Editing a nanobody against a Flavobacterium thioredoxin family protein

The target was a thioredoxin family protein from Flavobacterium: MNKTLLFLLFIFSGYLHAQGVEWKTNINDAIVLSSKTRKPMLILFTANNLDRELQSQVFNTYDFTDWAKKEVILVRLDLSDSALDEQTKEDNMKLKNAFGVNQIPTVCYTKANFRNNKTTFQFMGKVIYDHKGLRSWMNQSENVLNHEEITD

The starting nanobody, numbered sequentially along its chain, was: QVQLVESGGGLVQAGGSLRLSCAASGFTISNYEAHWYRQAPGKEREWVAAINSDGSSTHYADSVKGRFTISRDNAKNTVYLQMNSLKPEDTAVYYCNVFGRVGPGLFEDYWGQGTQVTVSA

A model of the two together, with the target as the first chain:
């Protein structure tokens, strides 16, 4: 095996890590996958690129990407996207209102179970970026995900 | 058994009217917002109309504004879609959907099986 081939394999491996996680933009696709895999959804509500800092400081990091592949279904709901059809806009607003999202960007964590034309959402909580970087954000997210109780 | 069942579809000539009903059984819809959707053959499902849980607020897709009216009767556990001035492009399967909170942090989203509306030229 020549050194050129080994170098290409190393570049290809690094490239695959950088592409490691898909953000869904349709909540219905995410619900089906969450139900099938039994992973909670991480739902980012955003508009007007207001999630840029959160993207650069958290979501674009290797540690977040590696964690997300294992633990969640990633969903990005852009409330300012004028190309969205009326159904998608209505579906996004339905969840935004239900989860009490009053500022953006906000991340909501929820489990979904789809069976017999019924979806049940188990809302776990929300995280608002505190501008303190990856560790702070991940600690808050893990606190939400490890809260297993539904209260009255 | 928990069900959401649409009825009132059928064949009608252009310019005609139909009233769709969506009856819930096995659960009460008064806590739920309700929606109508439709899907024409070979197309993606599209949203048509929405009404909040007490009926005080409605909104509509641009393609049906002024022609369709969503309403509800919570005492009868039923949602309605009055469709007037029907056009051939309104031909679709119409689906009822309800969404609501059923407990702390718990939300349910139900879909009916649909009713066919066919509008002939």
């Amino acid at each position: 095996m020549n050194k050129t081939l080994l170098f290409l394999l190393f570049i290809f491996s690094g490239y695959l890590h950088a592409q490691g996680v898909e953000w869904k933009t349709n909540i219905n696709d995410a619900i089906v996958l969450s139900s099938k895999t039994r992973k909670p959804m991480l739902i980012l509500f955003t508009a007007n690129n207001l999630d840029r800092e959160l993207q650069s400081q958290v979501f674009n990091t290797y540690d977040f990407t590696d964690w997300a592949k294992k633990e969640v279904i990633l969903v990005r709901l852009d409330l300012s996207d004028s190309a969205l059809d009326e159904q998608t806009k209505e579906d996004n607003m339905k969840l935004k209102n239900a989860f009490g999202v009053n500022q953006i960007p906000t991340v909501c964590y929820t489990k979904a179970n789809f069976r017999n034309n019924k979806t049940t959402f188990q809302f776990m909580g929300k995280v608002i970026y505190d501008h303190k970087g990856l560790r702070s954000w991940m600690n808050q997210s893990e606190n939400v995900l490890n809260h297993e109780e539904i209260t009255d | 058994q928990v069900q959401l069942v649409e009825s009132g579809g059928g064949l009608v000539q252009a310019g005609g009217s139909l009233r769709l009903s969506c009856a819930a059984s096995g659960f009460t819809i008064s806590n739920y917002e309700a929606h109508w959707y439709r899907q024409a053959p070979g197309k993606e499902r599209e949203w048509v109309a929405a009404i909040n849980s007490d009926g005080s607020s409605t909104h509509y897709a641009d393609s049906v504004k002024g022609r369709f009216t969503i309403s509800r009767d919570n005492a009868k556990n039923t949602v309605y879609l009055q469709m007037n001035s029907l056009k051939p492009e309104d031909t679709a399967v119409y689906y009822c959907n309800v969404f609501g909170r059923v407990g702390p942090g718990l939300f349910e989203d139900y879909w009916g099986q649909g009713t066919q509306v066919t509008v002939s030229a």

Every structure and every effect on binding described here was predicted by computer, not measured.

1. When F99G and D109E were introduced into the starting design, our first reference, predicted binding declined sharply. In the binder's CDR3, F99 had rested against target K94, L95, A98 and F121, while D109 formed a salt bridge with K94 and a backbone hydrogen bond with T119. The variant had no reliable pose. Glycine may have left a cavity, or the longer glutamate may have misplaced the charge.

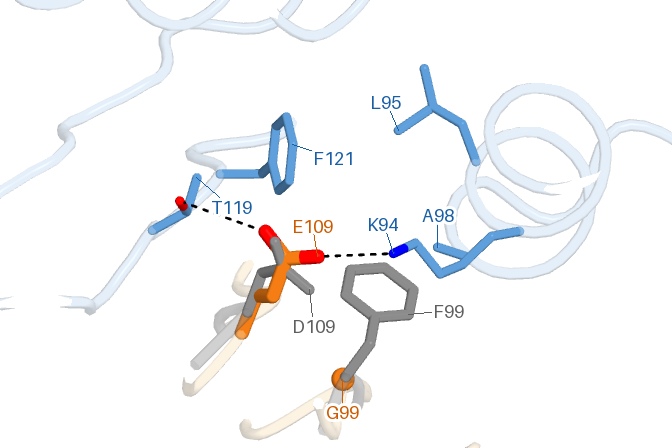
F99G and D109E near target K94, L95 and F121, with old side chains gray, new ones orange and target residues blue. Only one of the repeated predictions is pictured each time, with dashes for its possible hydrogen bonds; the description keeps to bonds found in a majority of the models.

2. With H59S and F99L, engagement with the target likely faded. Binder H59, in CDR2, had hydrogen-bonded to target E90, whereas the short serine made no lasting contact. Leucine still touched target K94 and A98 but lost L95 and F121, and binder Y37 lost its hydrogen bond to target D91. Either edit could have loosened the hold on this helix.

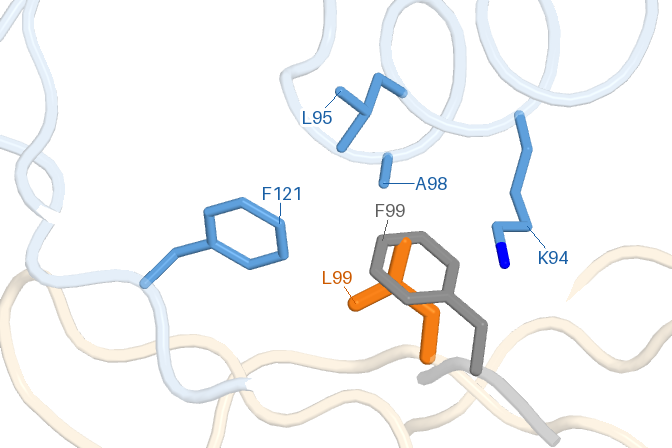
F99L beside target K94, L95, A98 and F121.

3. Our model suggested that G105S with D109P severely hindered recognition of the target, and it could not place the variant with confidence. These CDR3 positions had made backbone hydrogen bonds to target F123 and T119, respectively, along a strand. Proline has no amide hydrogen to donate and no charge to offer target K94, making it the likelier culprit, though the edits were not separated.

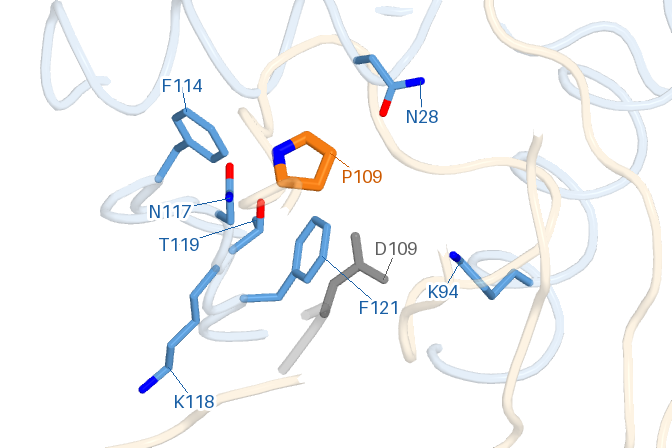
D109P laid onto the reference pose, near target K94, K118 and T119.

4. Basically, F107P and Y110H pushed predicted binding far downward, leaving no dependable pose. Binder F107 had lain against target A98, F99 and F121 and paired its backbone with F121, while binder Y110 leaned on target K118. Proline probably disrupted both the hydrophobic packing and the strand pairing, and histidine's share was unclear.

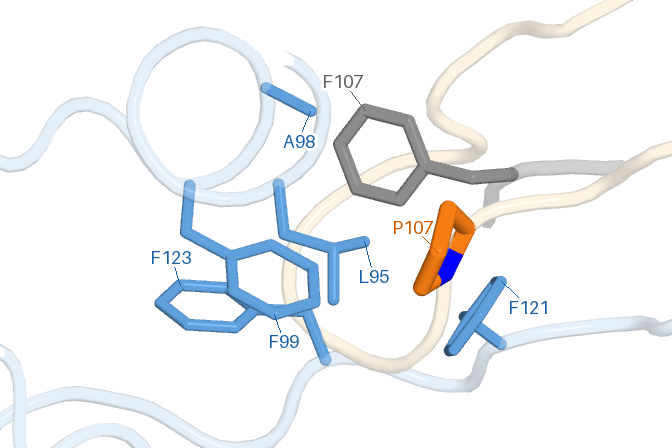
F107P laid onto the reference pose, among target A98, F99, F121 and F123.

5. Against the target, the variant with F99L and G105D was predicted to perform better than the reference. This time leucine reached all the residues phenylalanine had, which cast suspicion on H59S in step 2. Aspartate kept the backbone bond to target F123 but sat near the like charge of E148. Binder E33 also gained a hydrogen bond to target N97. These contacts did not clearly explain the gain. Both edits entered the reference.

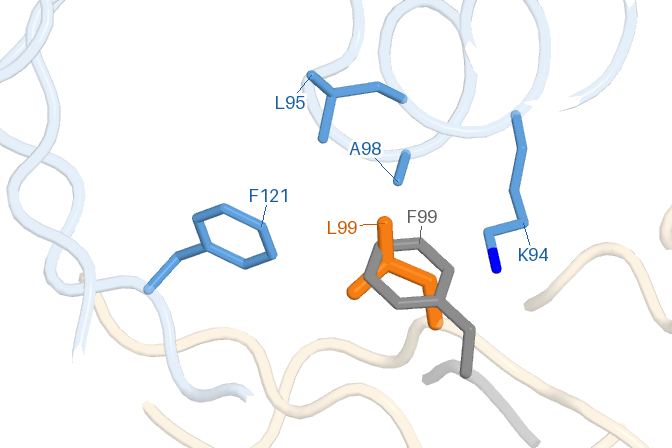
F99L against target K94, L95, A98 and F121.

6. When F107Y and E108Y were introduced, predicted binding fell steeply, and no trustworthy pose emerged. Binder F107 had been nestled against target F99, F121 and F123, and its CDR3 neighbor E108 had formed a salt bridge with target K118. One edit brought a hydroxyl to a nonpolar patch and the other removed a complementary charge, so both may have hurt.

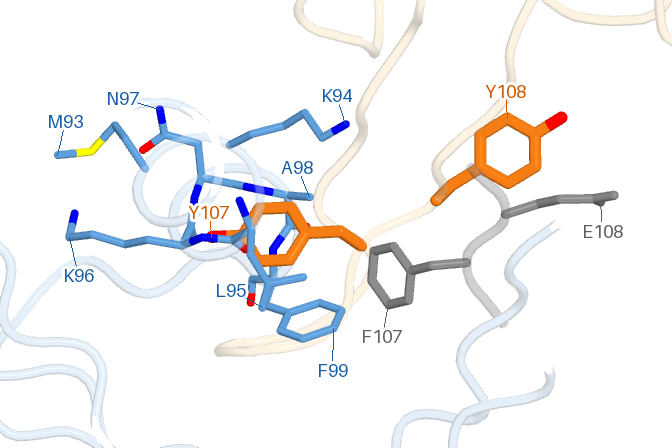
F107Y and E108Y laid onto the reference pose, with target M93 through F99.

7. With L106Y and F107Y, engagement likely weakened greatly. Binder position 106 traded its contact with target T120 for Q122, while Y107 kept the same aromatic partners and backbone bond. Farther away, binder D62 lost its hydrogen bond to target E86. These modest shifts did not account for so large a drop, although burying hydroxyls without partners could have been costly.

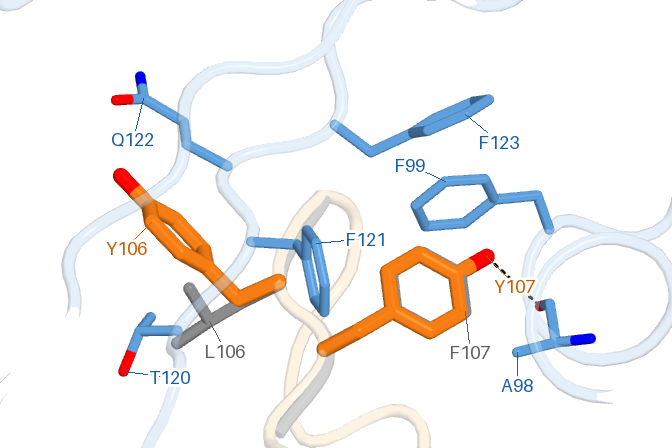
L106Y and F107Y near target F99, T120, F121, Q122 and F123.

8. Our model suggested that E33Y with L106N hindered recognition. In CDR1, tyrosine removed a like-charge encounter with target E90 and still touched target N97, but gave up the hydrogen bond to it. In CDR3, asparagine only grazed target F121 and Q122, where leucine had rested on T120. The lost bond and packing apparently outweighed any relief from repulsion.

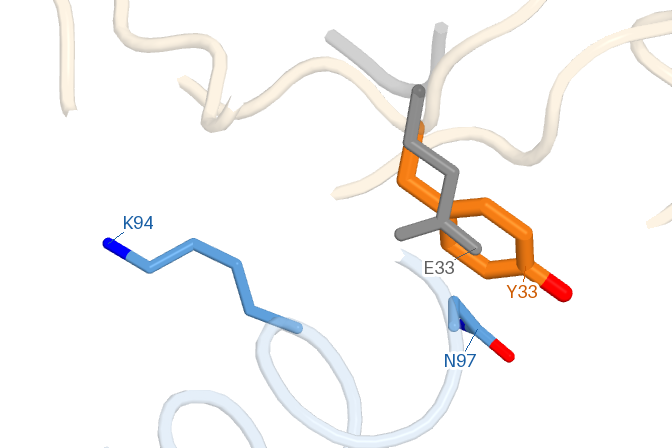
E33Y beside target K94 and N97.

9. Basically, F107Y and D109W moved predicted binding downward. Y107 again preserved the phenylalanine's contacts. Tryptophan kept the backbone bond to target T119 and spread across I27, I31, D91, K94, L95 and F121, but the salt bridge with K94 was gone. The extra packing seemingly could not make up for the lost charge, the added hydroxyl, or both.

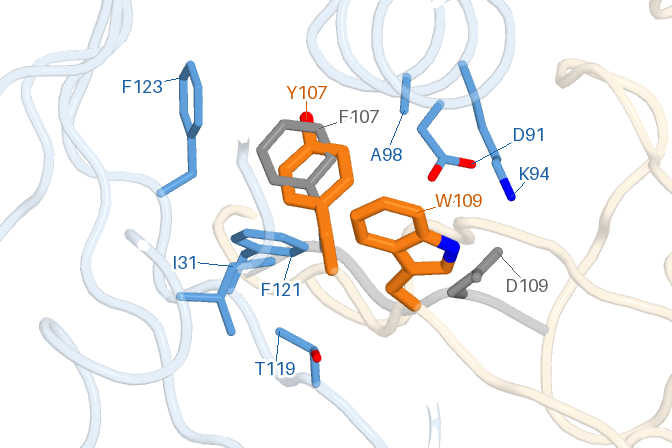
D109W and F107Y among target I31, D91, K94, F121 and F123.

10. Against the target, the variant with F107L and E108D was expected to perform far worse than the reference, and its pose was uncertain. Leucine kept binder position 107 nonpolar but offered no ring to target F99, F121 and F123. Aspartate kept the charge at 108 but had less reach toward target K118. Even these conservative edits failed as a pair, suggesting that shape mattered here.

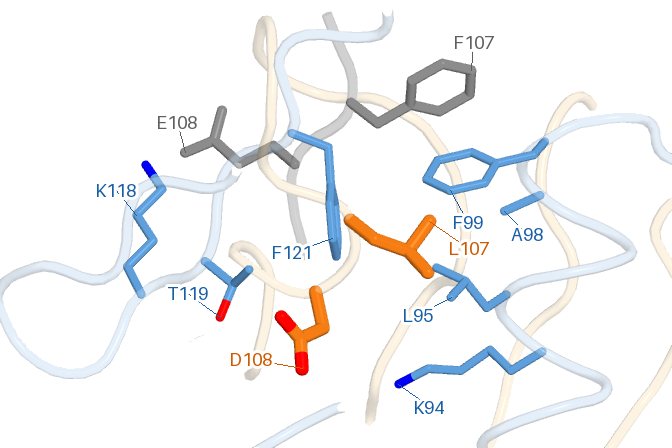
F107L and E108D laid onto the reference pose, near target F99, K118 and F121.

11. When H35F and D109N were introduced, modelled binding dropped heavily. Phenylalanine in CDR1 touched target K94 as histidine had. Asparagine retained the backbone bond to target T119 but lost the salt bridge with K94, which gained a hydrogen bond from binder Y37. Binder E33 also let go of target N97. Since asparagine is nearly aspartate's shape, the missing charge was a plausible cause, though H35F may have contributed.

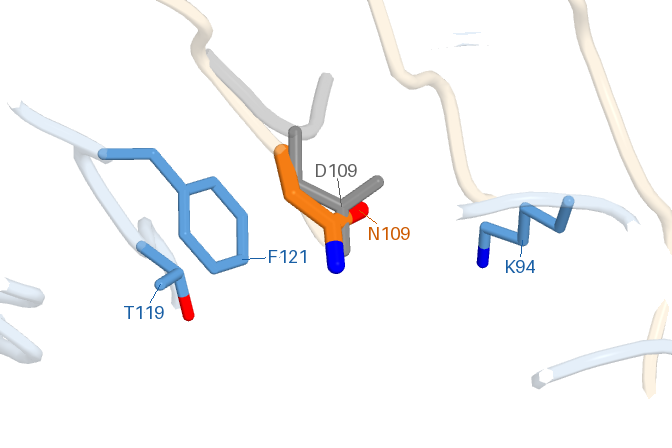
D109N beside target K94, T119 and F121.

12. With D105Q and E108D, engagement likely faded a great deal, and no pose could be trusted. Glutamine removed the negative charge near target E148, which ought to have been harmless. Aspartate again shortened the side chain serving target K118. Its presence in step 10 as well made E108D the stronger suspect, without proving the case.

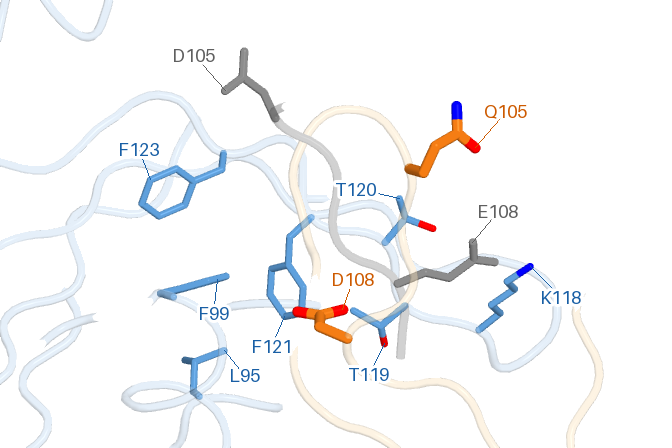
D105Q and E108D laid onto the reference pose, near target K118, T120 and F123.

13. Our model suggested that E33Q with D105R enhanced recognition. Glutamine gave up target N97 to lie against K94 and hydrogen-bond to its backbone, and binder H35 gained a hydrogen bond to target E90. Arginine kept the backbone bond to target F123. Each edit removed a negative charge from beside a target glutamate, E90 or E148, which probably eased repulsion. Both were carried into the reference.

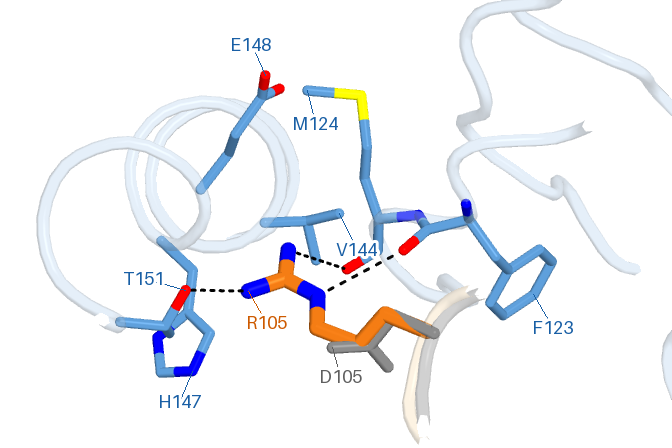
D105R near target F123, H147 and E148.

14. Basically, Y32F and L106F pushed predicted binding upward. Binder position 32, in CDR1, had no persistent target contact before or after. F106 rested on target Q122, where leucine had touched both T120 and Q122, and binder E108 gained a hydrogen bond to T120. A nonpolar ring may have seated this stretch better, though an indirect effect of Y32F remained possible. The pair joined the reference.

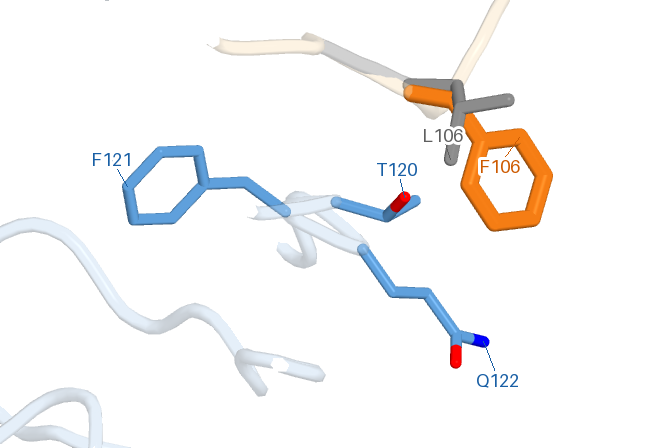
L106F beside target T120, F121 and Q122.

15. Against the target, the variant with P104I and E108N was predicted to fare much worse than the reference, with no credible pose. Binder P104 had made no regular contact, though its rigidity may have shaped CDR3. E108 had engaged both target K118 and T120. The shorter, neutral asparagine could not form that salt bridge, and a change in loop shape may have added to the damage.

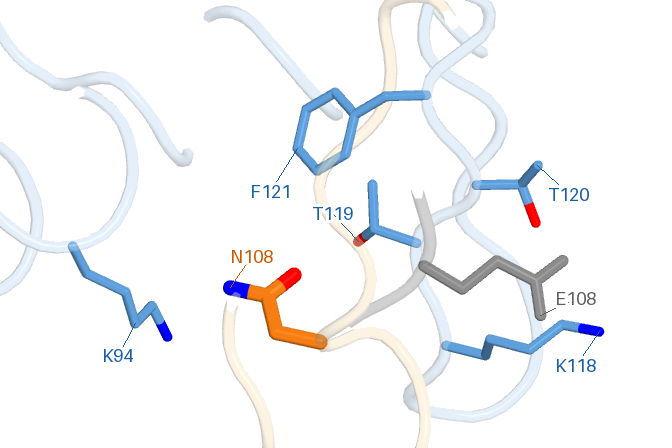
E108N laid onto the reference pose, near target K118, T119 and T120.

16. When Q33A and R105N were introduced, predicted binding declined markedly. Alanine lost glutamine's hold on target K94 and only brushed target N97, while binder H35 came away from target E90. In the current reference, R105 lay against target E148 and I150 and formed a salt bridge with E148, but asparagine kept only the backbone bond to F123. Both replacements seemed too short to preserve these side-chain contacts.

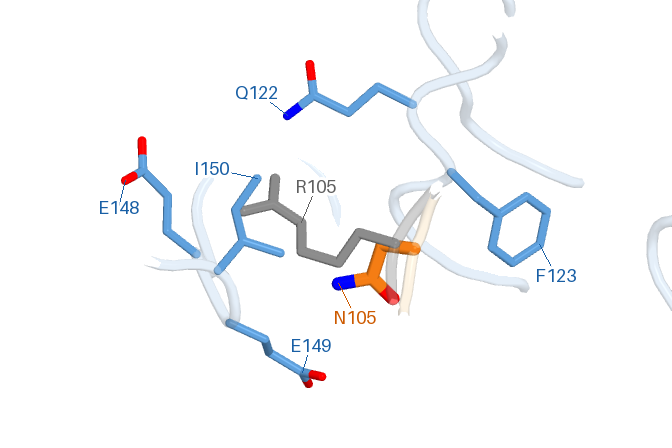
R105N near target F123, E148 and I150.

17. With A50T and R101T, engagement likely fell away sharply, and the variant could not be positioned reliably. Binder A50, in CDR2, had sat just within reach of target E90, and R101, in CDR3, had formed a salt bridge with target D152. A branched threonine might have crowded the first site, and it removed the positive charge from the second.

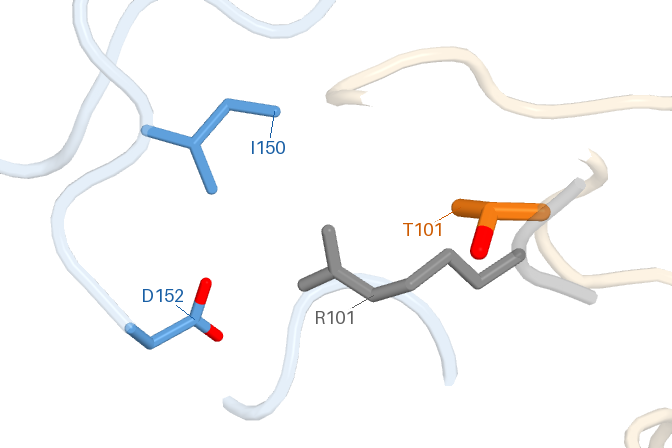
R101T laid onto the reference pose, near target I150 and D152.

The best design overall came from step 14. It differed from the start by Y32F, E33Q, F99L, G105R and L106F, was predicted to bind far better, and had a confidently modelled interface.

Its sequence was: QVQLVESGGGLVQAGGSLRLSCAASGFTISNFQAHWYRQAPGKEREWVAAINSDGSSTHYADSVKGRFTISRDNAKNTVYLQMNSLKPEDTAVYYCNVLGRVGPRFFEDYWGQGTQVTVSA

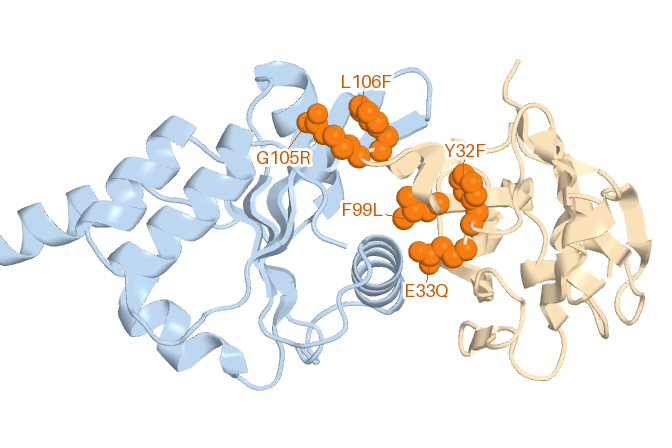
The final complex, with the target pale blue, the binder pale orange and side chains that differ from the start as orange spheres.

So what did this target want? Because edits came in pairs, each preference is an inference. The predictions favored a CDR3 running along the target strand, with backbone bonds from binder positions 105, 107 and 109 to target F123, F121 and T119. They favored phenylalanine at 107 against the target's aromatic patch, leucine or phenylalanine at 99 against L95 and A98, and a nonpolar residue at 106, with phenylalanine in the best design.

They also favored matched charges of the right length: binder E108 for target K118, D109 for K94, R101 for D152 and R105 for E148, although aspartate at 105 had been tolerated. Along the target helix from E86 to K94, the favored binder side chains were a neutral glutamine at 33, histidines at 35 and 59, and the unedited Y37, W47 and N97.

The predictions argued against proline in the paired strand, glycine at 99, polar side chains at 106, and shortening the residues that reach the helix. Above all, every variant that replaced binder F107, E108 or D109 was predicted to bind worse, even when the replacement was a close chemical relative.